How can a helical binder grip a row of beta strands where aromatic rings lie among serines and charged side chains? Covering the rings shields them from water, but any polar group buried along the way needs a new partner. That is the problem posed by this cyanovirin-N domain-containing protein from Colletotrichum.

Target sequence: MRVLATLPLLAMAALQVAAGDFSATCSGTSYFSTSVKSYCQDTSQEDSYSTDLDLTKCLANVGGKVVCRPSNPSFKFCDCGLGGDKKQILNCRCTDSTGTKRPSSLNLDTCLSNIDGDLKC

Starting minibinder, 71 residues: SSSESLSELERELERAYERFLQARRQLRAAAASSSSGQQQQQRQQLQQQFDEAWDDFHKAYEKLRERRQQS

Backbone model:
Amino acid sequence: MRVLATLPLLAMAALQVAAGDFSATCSGTSYFSTSVKSYCQDTSQEDSYSTDLDLTKCLANVGGKVVCRPSNPSFKFCDCGLGGDKKQILNCRCTDSTGTKRPSSLNLDTCLSNIDGDLKC
Amino acid sequence: SSSESLSELERELERAYERFLQARRQLRAAAASSSSGQQQQQRQQLQQQFDEAWDDFHKAYEKLRERRQQS
């Protein structure tokens, strides 16, 4: 299939901006409700900034499982906390349509990036 | 009253959220100036205000969540 020349404009710039690894340059990460807060290095790595991100713009609760879906987010009815050495793991219990909480975990390093001291998905 | 009502906890949460949003706007405006040096002290003060507003918002959220679990 030789239509690959038309696909690069779709895949390249927007998805790379959202690509992860925030925990490599951010510290002091905390979480409650649907938002994270962290202290992230700027591009120079000389200064750090307090930054926060509302994960309802990033994640989806799909039948009680939390997934990274910034293109169509639906992150509701979850109780989550952080784990991992750098607070990069989001451990959740999310309610499905029957009211049952189901355990689910997401590595936020696959979803969140530090862009010049600002958390983004 | 000596015990907080759900309405009082909800208003406290709303006020804490509004103060947090204001602190965030001020901090981001200072960072967007992109000057270094002397602006670091101003930014550090704004970061402290942001961190306190986040903590206050978190405490208000937990109070309301805990009350709802008791009902």

All structures and effects described here come from a structural model, so they are plausible predictions that no experiment has checked.

At the start, the binder's first helix lies against target Y49, S50 and D52, while its second runs from target Y49 past K37 to F32. Each variant is made from the best design so far, the current lead, and compared with it.

## Positions 20, 43 and 51

What does F20->V/R43->Q/D51->E do to the starting design? It is predicted to be severely damaging, leaving the binder with no reliable placement. In the lead, F20 on helix 1 rests against target D52, while R43 and D51 on helix 2 form salt bridges with target D47 and K37. The variant removes a ring, neutralizes a charge and lengthens an acid all at once, so the blame cannot be assigned.

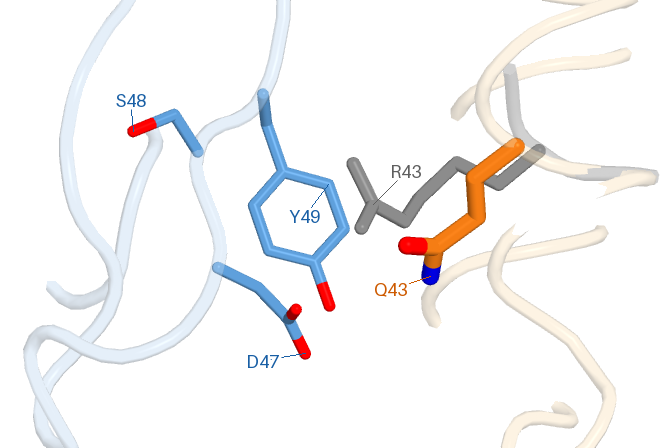
R43->Q overlaid on the earlier pose, with the old side chain in gray, the new one in orange and target D47, S48 and Y49 in blue. Here and below, any dashes link polar atoms that lie close in one sampled model; the text goes by what most predictions agree on, which may be fewer bonds.

## Positions 57 and 61

Suppose one side chain on helix 2 shrinks while the next along its face grows, as in F57->A/Y61->W? The pair is predicted to be advantageous and becomes the current lead. Binder A57 still touches target F32, and W61 covers target F32 and S33 as the tyrosine did. Perhaps alanine makes room for the broader ring, though neither mutation is tested alone. The gain comes even as binder L27 and A31 draw away from the target and R43 loses its salt bridge.

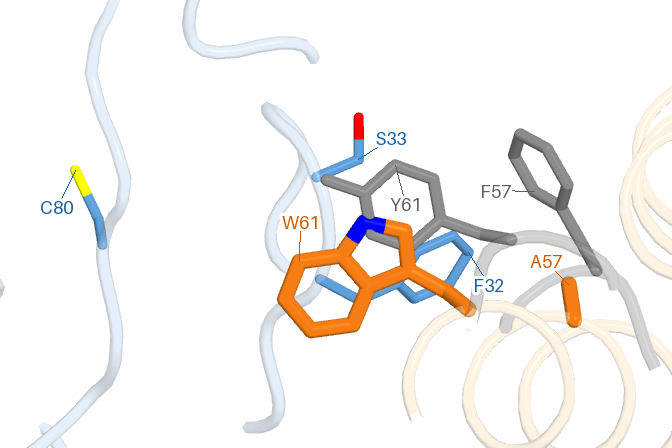
Y61->W and F57->A beside target F32, S33 and C80.

## Position 54

What happens with W54->K, in the middle of the binding face of helix 2? The prediction is heavily damaging, and no dependable complex emerges. Binder W54 hydrogen-bonds to target S30 and nestles among Y31, F32, S35, V36 and K37. A flexible lysine probably cannot replace that flat surface, and it would bring a positive charge close to target K37.

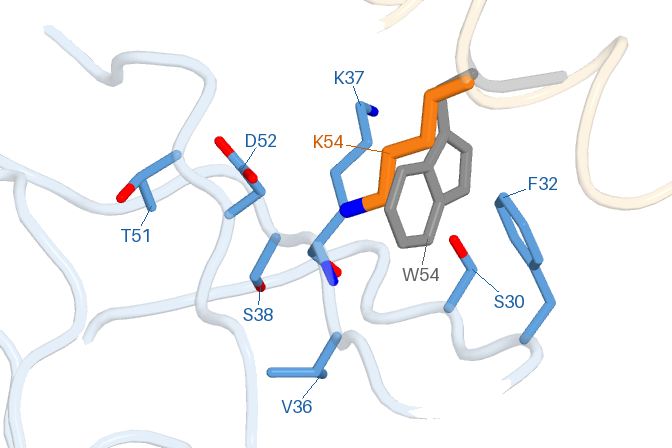
W54->K on the earlier pose, among target S30, F32, V36 and K37.

## Positions 43 and 58

How does helix 2 respond to R43->A/H58->F? This variant is predicted to be very damaging, and its docking becomes uncertain. In the lead, binder R43 lies against target Y49 and hydrogen-bonds to it, while H58 touches target F32. Alanine gives up reach, and phenylalanine gives up histidine's polar nitrogens. Since phenylalanine could seemingly sit against another ring, the contacts do not readily explain so large a loss.

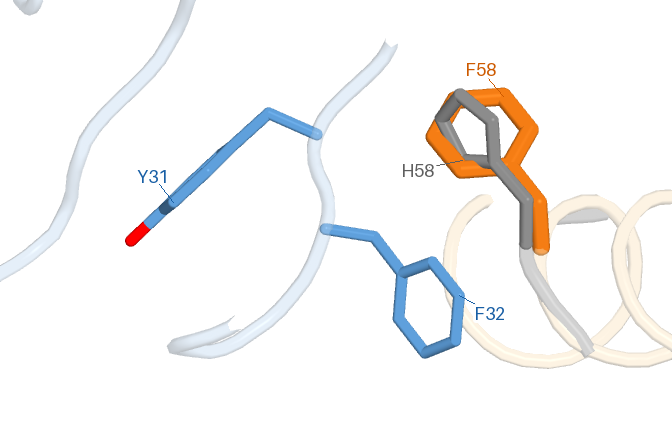
H58->F on the earlier pose, next to target Y31 and F32.

## Positions 43, 54 and 65

What should we expect from R43->Y/W54->Q/R65->K, all on helix 2? Together they are predicted to be strongly damaging, with no trustworthy pose. Beforehand, binder R43 meets target Y49, and R65 only grazes target D79. The likeliest culprit is the loss of W54, since glutamine can hydrogen-bond but has no ring to spread between target F32 and K37. The other mutations may also contribute.

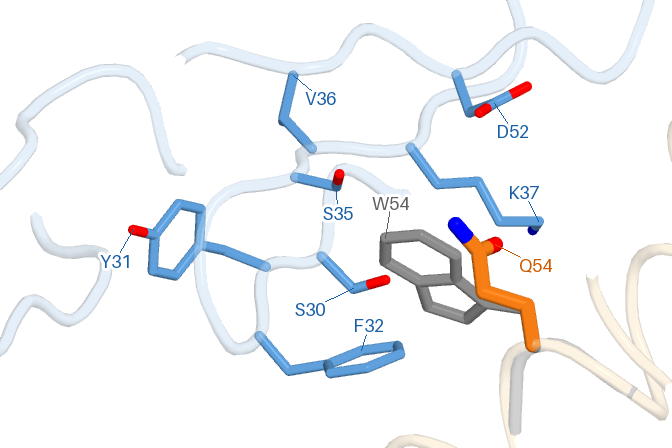
W54->Q on the earlier pose, facing target S30, F32, S35 and K37.

## Positions 17 and 50

Where does Y17->F/F50->K take the design? The computed effect is severely damaging, and the binder finds no clear position. Binder Y17 on helix 1 has no lasting target contact in the lead, whereas F50 on helix 2 lies across target K37, S50 and D52. Lysine might pair with the aspartate, but it would also approach another lysine and sacrifice the ring. That makes position 50 the more plausible cause.

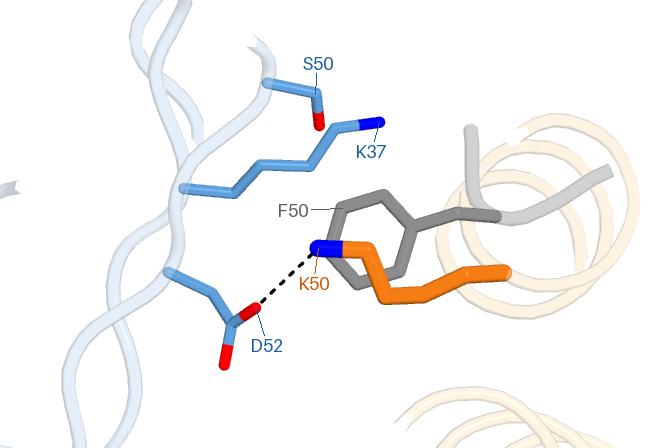
F50->K with target K37, S50 and D52.

## Positions 24 and 28

What if helix 1 takes R24->Q/R28->L? The change is predicted to be highly damaging, with no credible docked arrangement. Both binder arginines form salt bridges with target D52 in the lead. Glutamine could still donate a hydrogen bond, but leucine offers a carboxylate nothing. Removing both charges together may leave this acid poorly compensated, although that does not show either arginine to be indispensable.

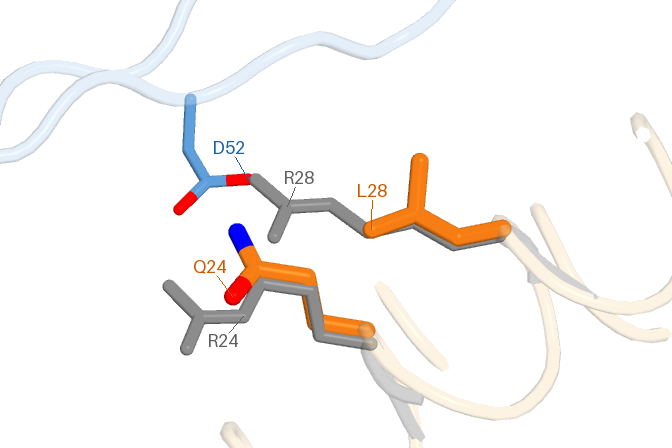
R24->Q and R28->L on the earlier pose, around target D52.

## Positions 54 and 61

How does W54->D/W61->I fare? It is modelled as deeply damaging, and its placement is unresolved. In the lead, these helix 2 tryptophans both touch target F32, with W54 extending to target K37 and W61 to S33. Aspartate is small and costly to bury, while isoleucine is hydrophobic but not flat, so much of that cover presumably disappears.

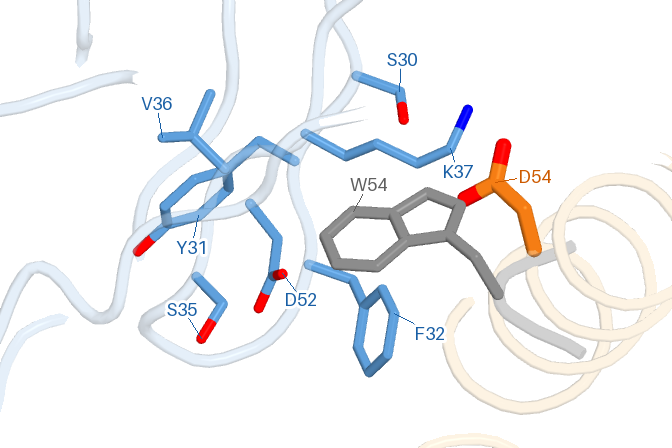
W54->D on the earlier pose, near target S30, F32, V36 and K37.

## Positions 28 and 43

And what of R28->K/R43->Y? This pair is predicted to be tolerated, but it brings no clear gain and the lead stays. On helix 1, K28 drops the arginine's salt bridge to target D52 and finds no steady partner. On helix 2, Y43 still leans on target Y49, without the hydrogen bond. Both lost interactions seem dispensable here, possibly because binder R24 remains available to the target's acid.

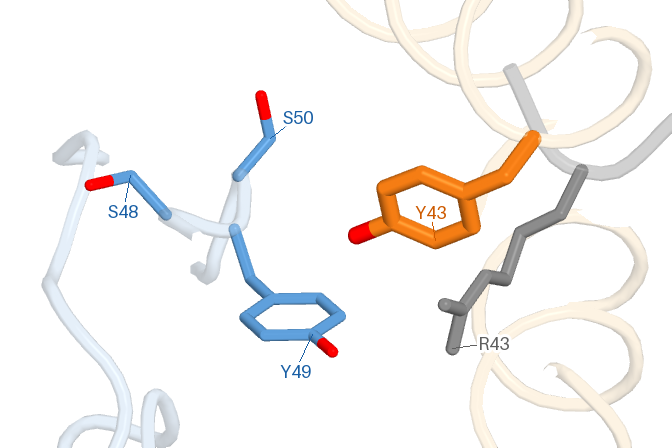
R43->Y alongside target S48, Y49 and S50.

## Position 31

What comes of lengthening a helix 1 side chain with A31->R? The mutation is predicted to be advantageous, and it is carried into the current lead. Alanine has no persistent contact, whereas arginine reaches along target Y49 and forms a salt bridge with target D118. Because it is the only mutation, it earns the credit. Its hydrocarbon stem and charged tip appear well matched to a ring with an acid nearby.

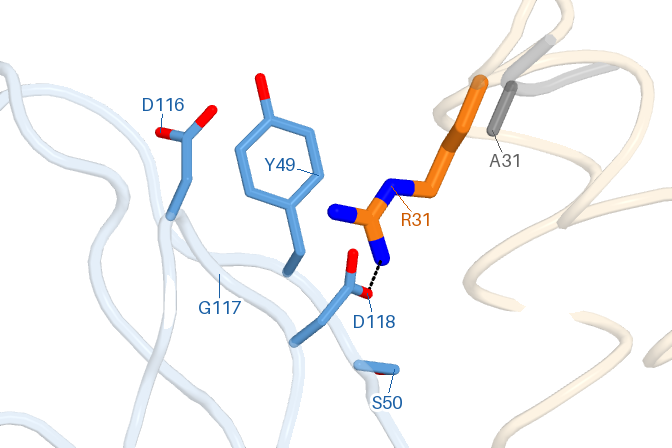
A31->R with target Y49, G117 and D118.

## Positions 24 and 51

How much difference does R24->H/D51->N make? It is predicted to be profoundly damaging, leaving no well-defined complex. In the lead, R24 on helix 1 pairs with target D52, and D51 on helix 2 pairs with target K37 while hydrogen-bonding to target S50. Both replacements are polar but largely uncharged, and histidine is shorter than arginine. Weaker charge pairing is a reasonable explanation, with each position's share unknown.

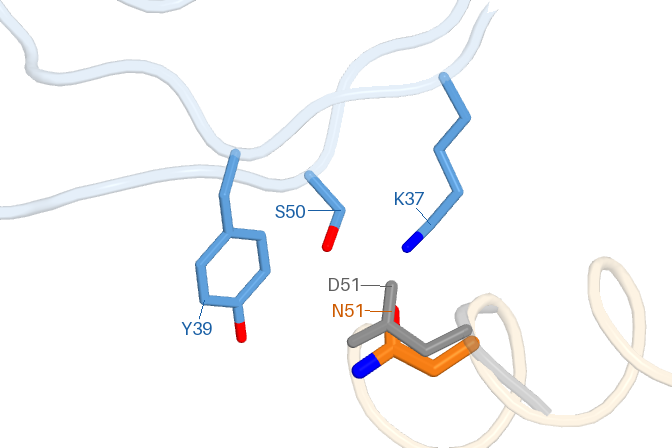
D51->N on the earlier pose, beside target K37, Y39 and S50.

## Positions 20, 28 and 31

What follows when helix 1 receives F20->A/R28->L/R31->L? The predicted result is badly damaging, and the binder cannot be placed with confidence. Binder F20 and R28 previously meet target D52, through packing and a salt bridge respectively, and R31 pairs with target D118. Leucines are probably poor neighbours for these acids, and alanine removes the ring as well.

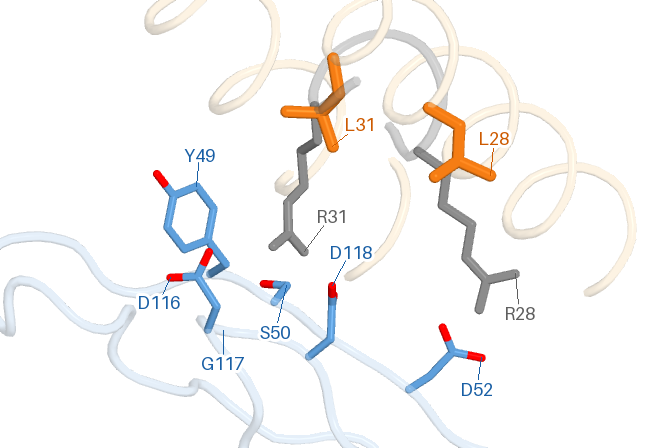
R31->L and R28->L on the earlier pose, opposite target Y49, D52 and D118.

## Position 61

Does ring size matter in W61->F? The smaller ring is predicted to be tolerated, about level with the lead, which keeps W61. Phenylalanine touches the same target F32 and S33. Elsewhere on helix 2, R43 gains contact with target Y49 and R65 forms a salt bridge with target D79. Tryptophan's extra bulk apparently is not required here.

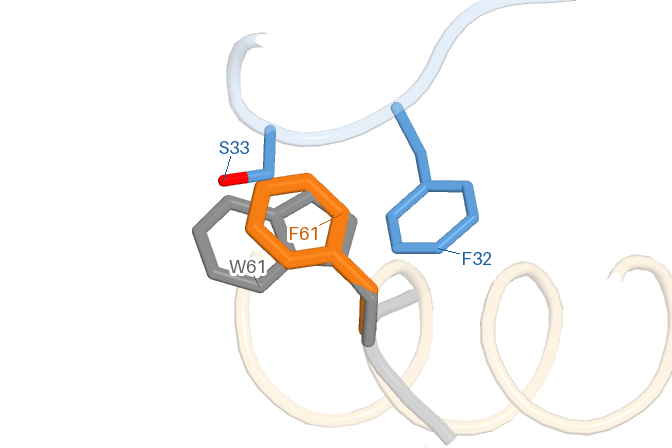
W61->F against target F32 and S33.

## Positions 27, 28 and 51

What is the effect of L27->E/R28->N/D51->A? The combination is predicted to be severely damaging, with no settled binding mode. In the lead, L27 on helix 1 merely brushes target S50, but binder R28 and D51 pair with target D52 and K37. Alanine cannot make the aspartate's salt bridge or its hydrogen bond to target S50, and the new glutamate might be repelled by target D52. Any of these could contribute.

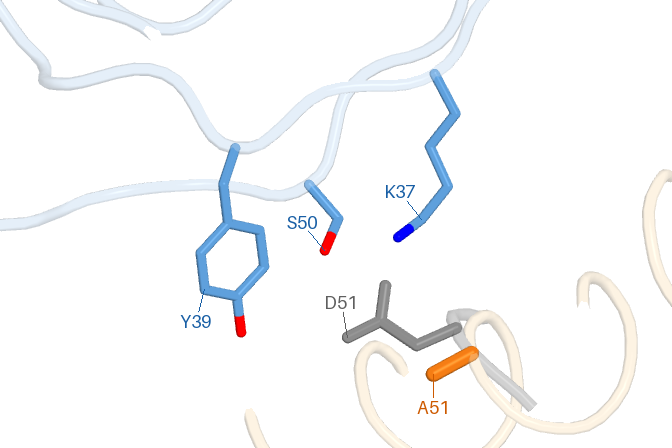
D51->A on the earlier pose, near target K37, Y39 and S50.

## Positions 13, 20 and 24

How does L13->Y/F20->Y/R24->Q play out along helix 1? The trio is predicted to be advantageous and becomes the current lead. Binder Y13 reaches target F32, where leucine had no steady contact. Y20 keeps a ring against target D52 and adds a hydrogen bond, while Q24 exchanges the arginine's salt bridge for packing and a hydrogen bond to the same acid.

Binder Y17 now also meets target F32, R28 hydrogen-bonds to the backbone of target D52, and R65 pairs with target D79. Neutral donors seem to suit D52 while R28 supplies a charge, but no single mutation can claim the gain.

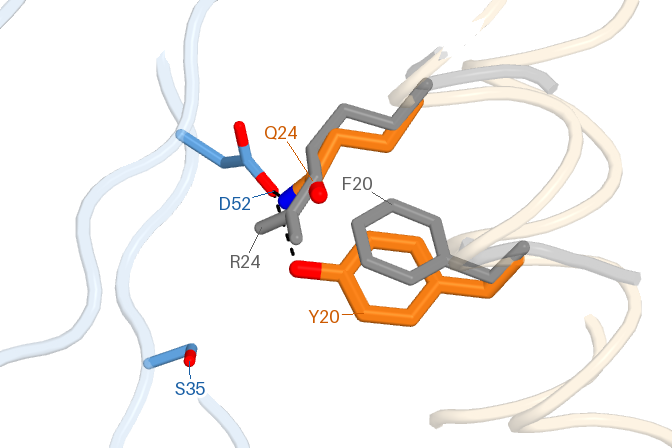
F20->Y and R24->Q with target S35 and D52.

## Positions 54 and 58

What does helix 2 make of W54->F/H58->K? The prediction is that it is tolerated, with little net change, so the lead is retained. Binder F54 preserves most of the tryptophan's packing but loses target Y31 and the hydrogen bond to target S30. K58 now bonds to that serine and still touches target F32, giving up histidine's bond to the Y31 backbone. Binder R31 also loses its salt bridge. A smaller ring may suffice at 54, at least with a donor nearby.

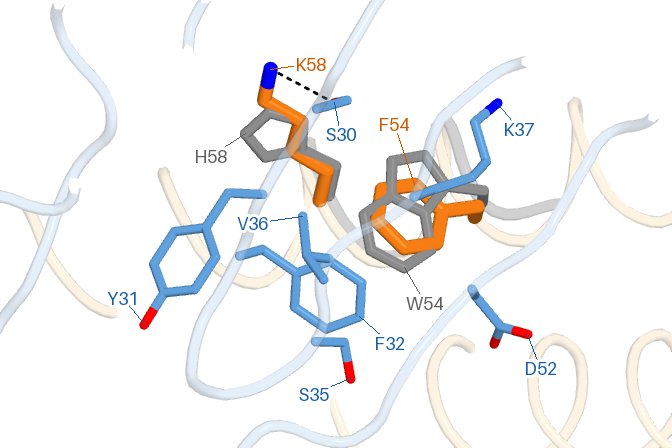
W54->F and H58->K among target S30, Y31, F32 and K37.

## Positions 13, 17 and 20

What results from Y13->D/Y17->D/Y20->V on helix 1? It is predicted to be strongly damaging, and the binder adopts a different pose. Binder Y13 and Y17 had touched target F32, and Y20 had bonded to target D52. Now both aspartates pair with target K37, D17 hydrogen-bonds to target Y39 and S50, and V20 rests on Y39. These new polar contacts apparently cannot repay the loss of the arrangement the rings supported.

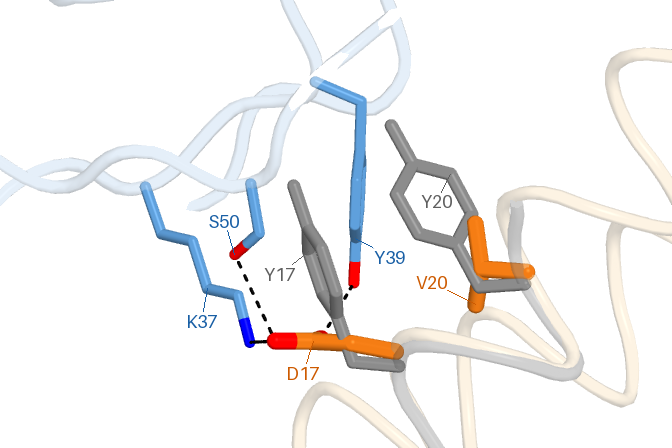
Y17->D and Y20->V with target K37, Y39 and S50, the old binder overlaid on the new pose.

## What the target asks of a binder

The best design carries L13->Y/F20->Y/R24->Q/A31->R/F57->A/Y61->W. It is predicted to be far better than the start, with a confidently modelled interface.

Final sequence: SSSESLSELEREYERAYERYLQAQRQLRAARASSSSGQQQQQRQQLQQQFDEAWDDAHKAWEKLRERRQQS

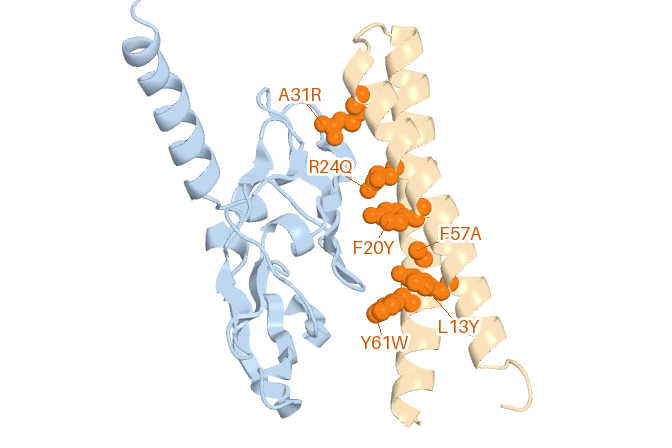
The final complex, with the target in pale blue, the binder in pale orange and side chains that differ from the start as orange spheres.

The predictions favor aromatic cover over the target's surface from F32 to K37. Binder position 54 is central, with tryptophan or, alongside K58, phenylalanine, and F50 lies next to it. Around target F32, they favor Y13, Y17 and H58, with a small residue at 57 and tryptophan or phenylalanine at 61.

They also favor partners for the target's charges: binder D51 for target K37, the donors Y20 and Q24 with R28 for target D52, and R31 reaching past target Y49 to D118. Some of these salt bridges can lapse at little predicted cost, and binder position 43 can accept tyrosine.

The choices to avoid are a charged or polar non-aromatic residue at 54 or 50, stripping the rings from helix 1, replacing D51, and facing the target's acids with leucines. Apart from W54->K, these warnings come from combined mutations, so they say more about the chemistry this surface prefers than about any one residue.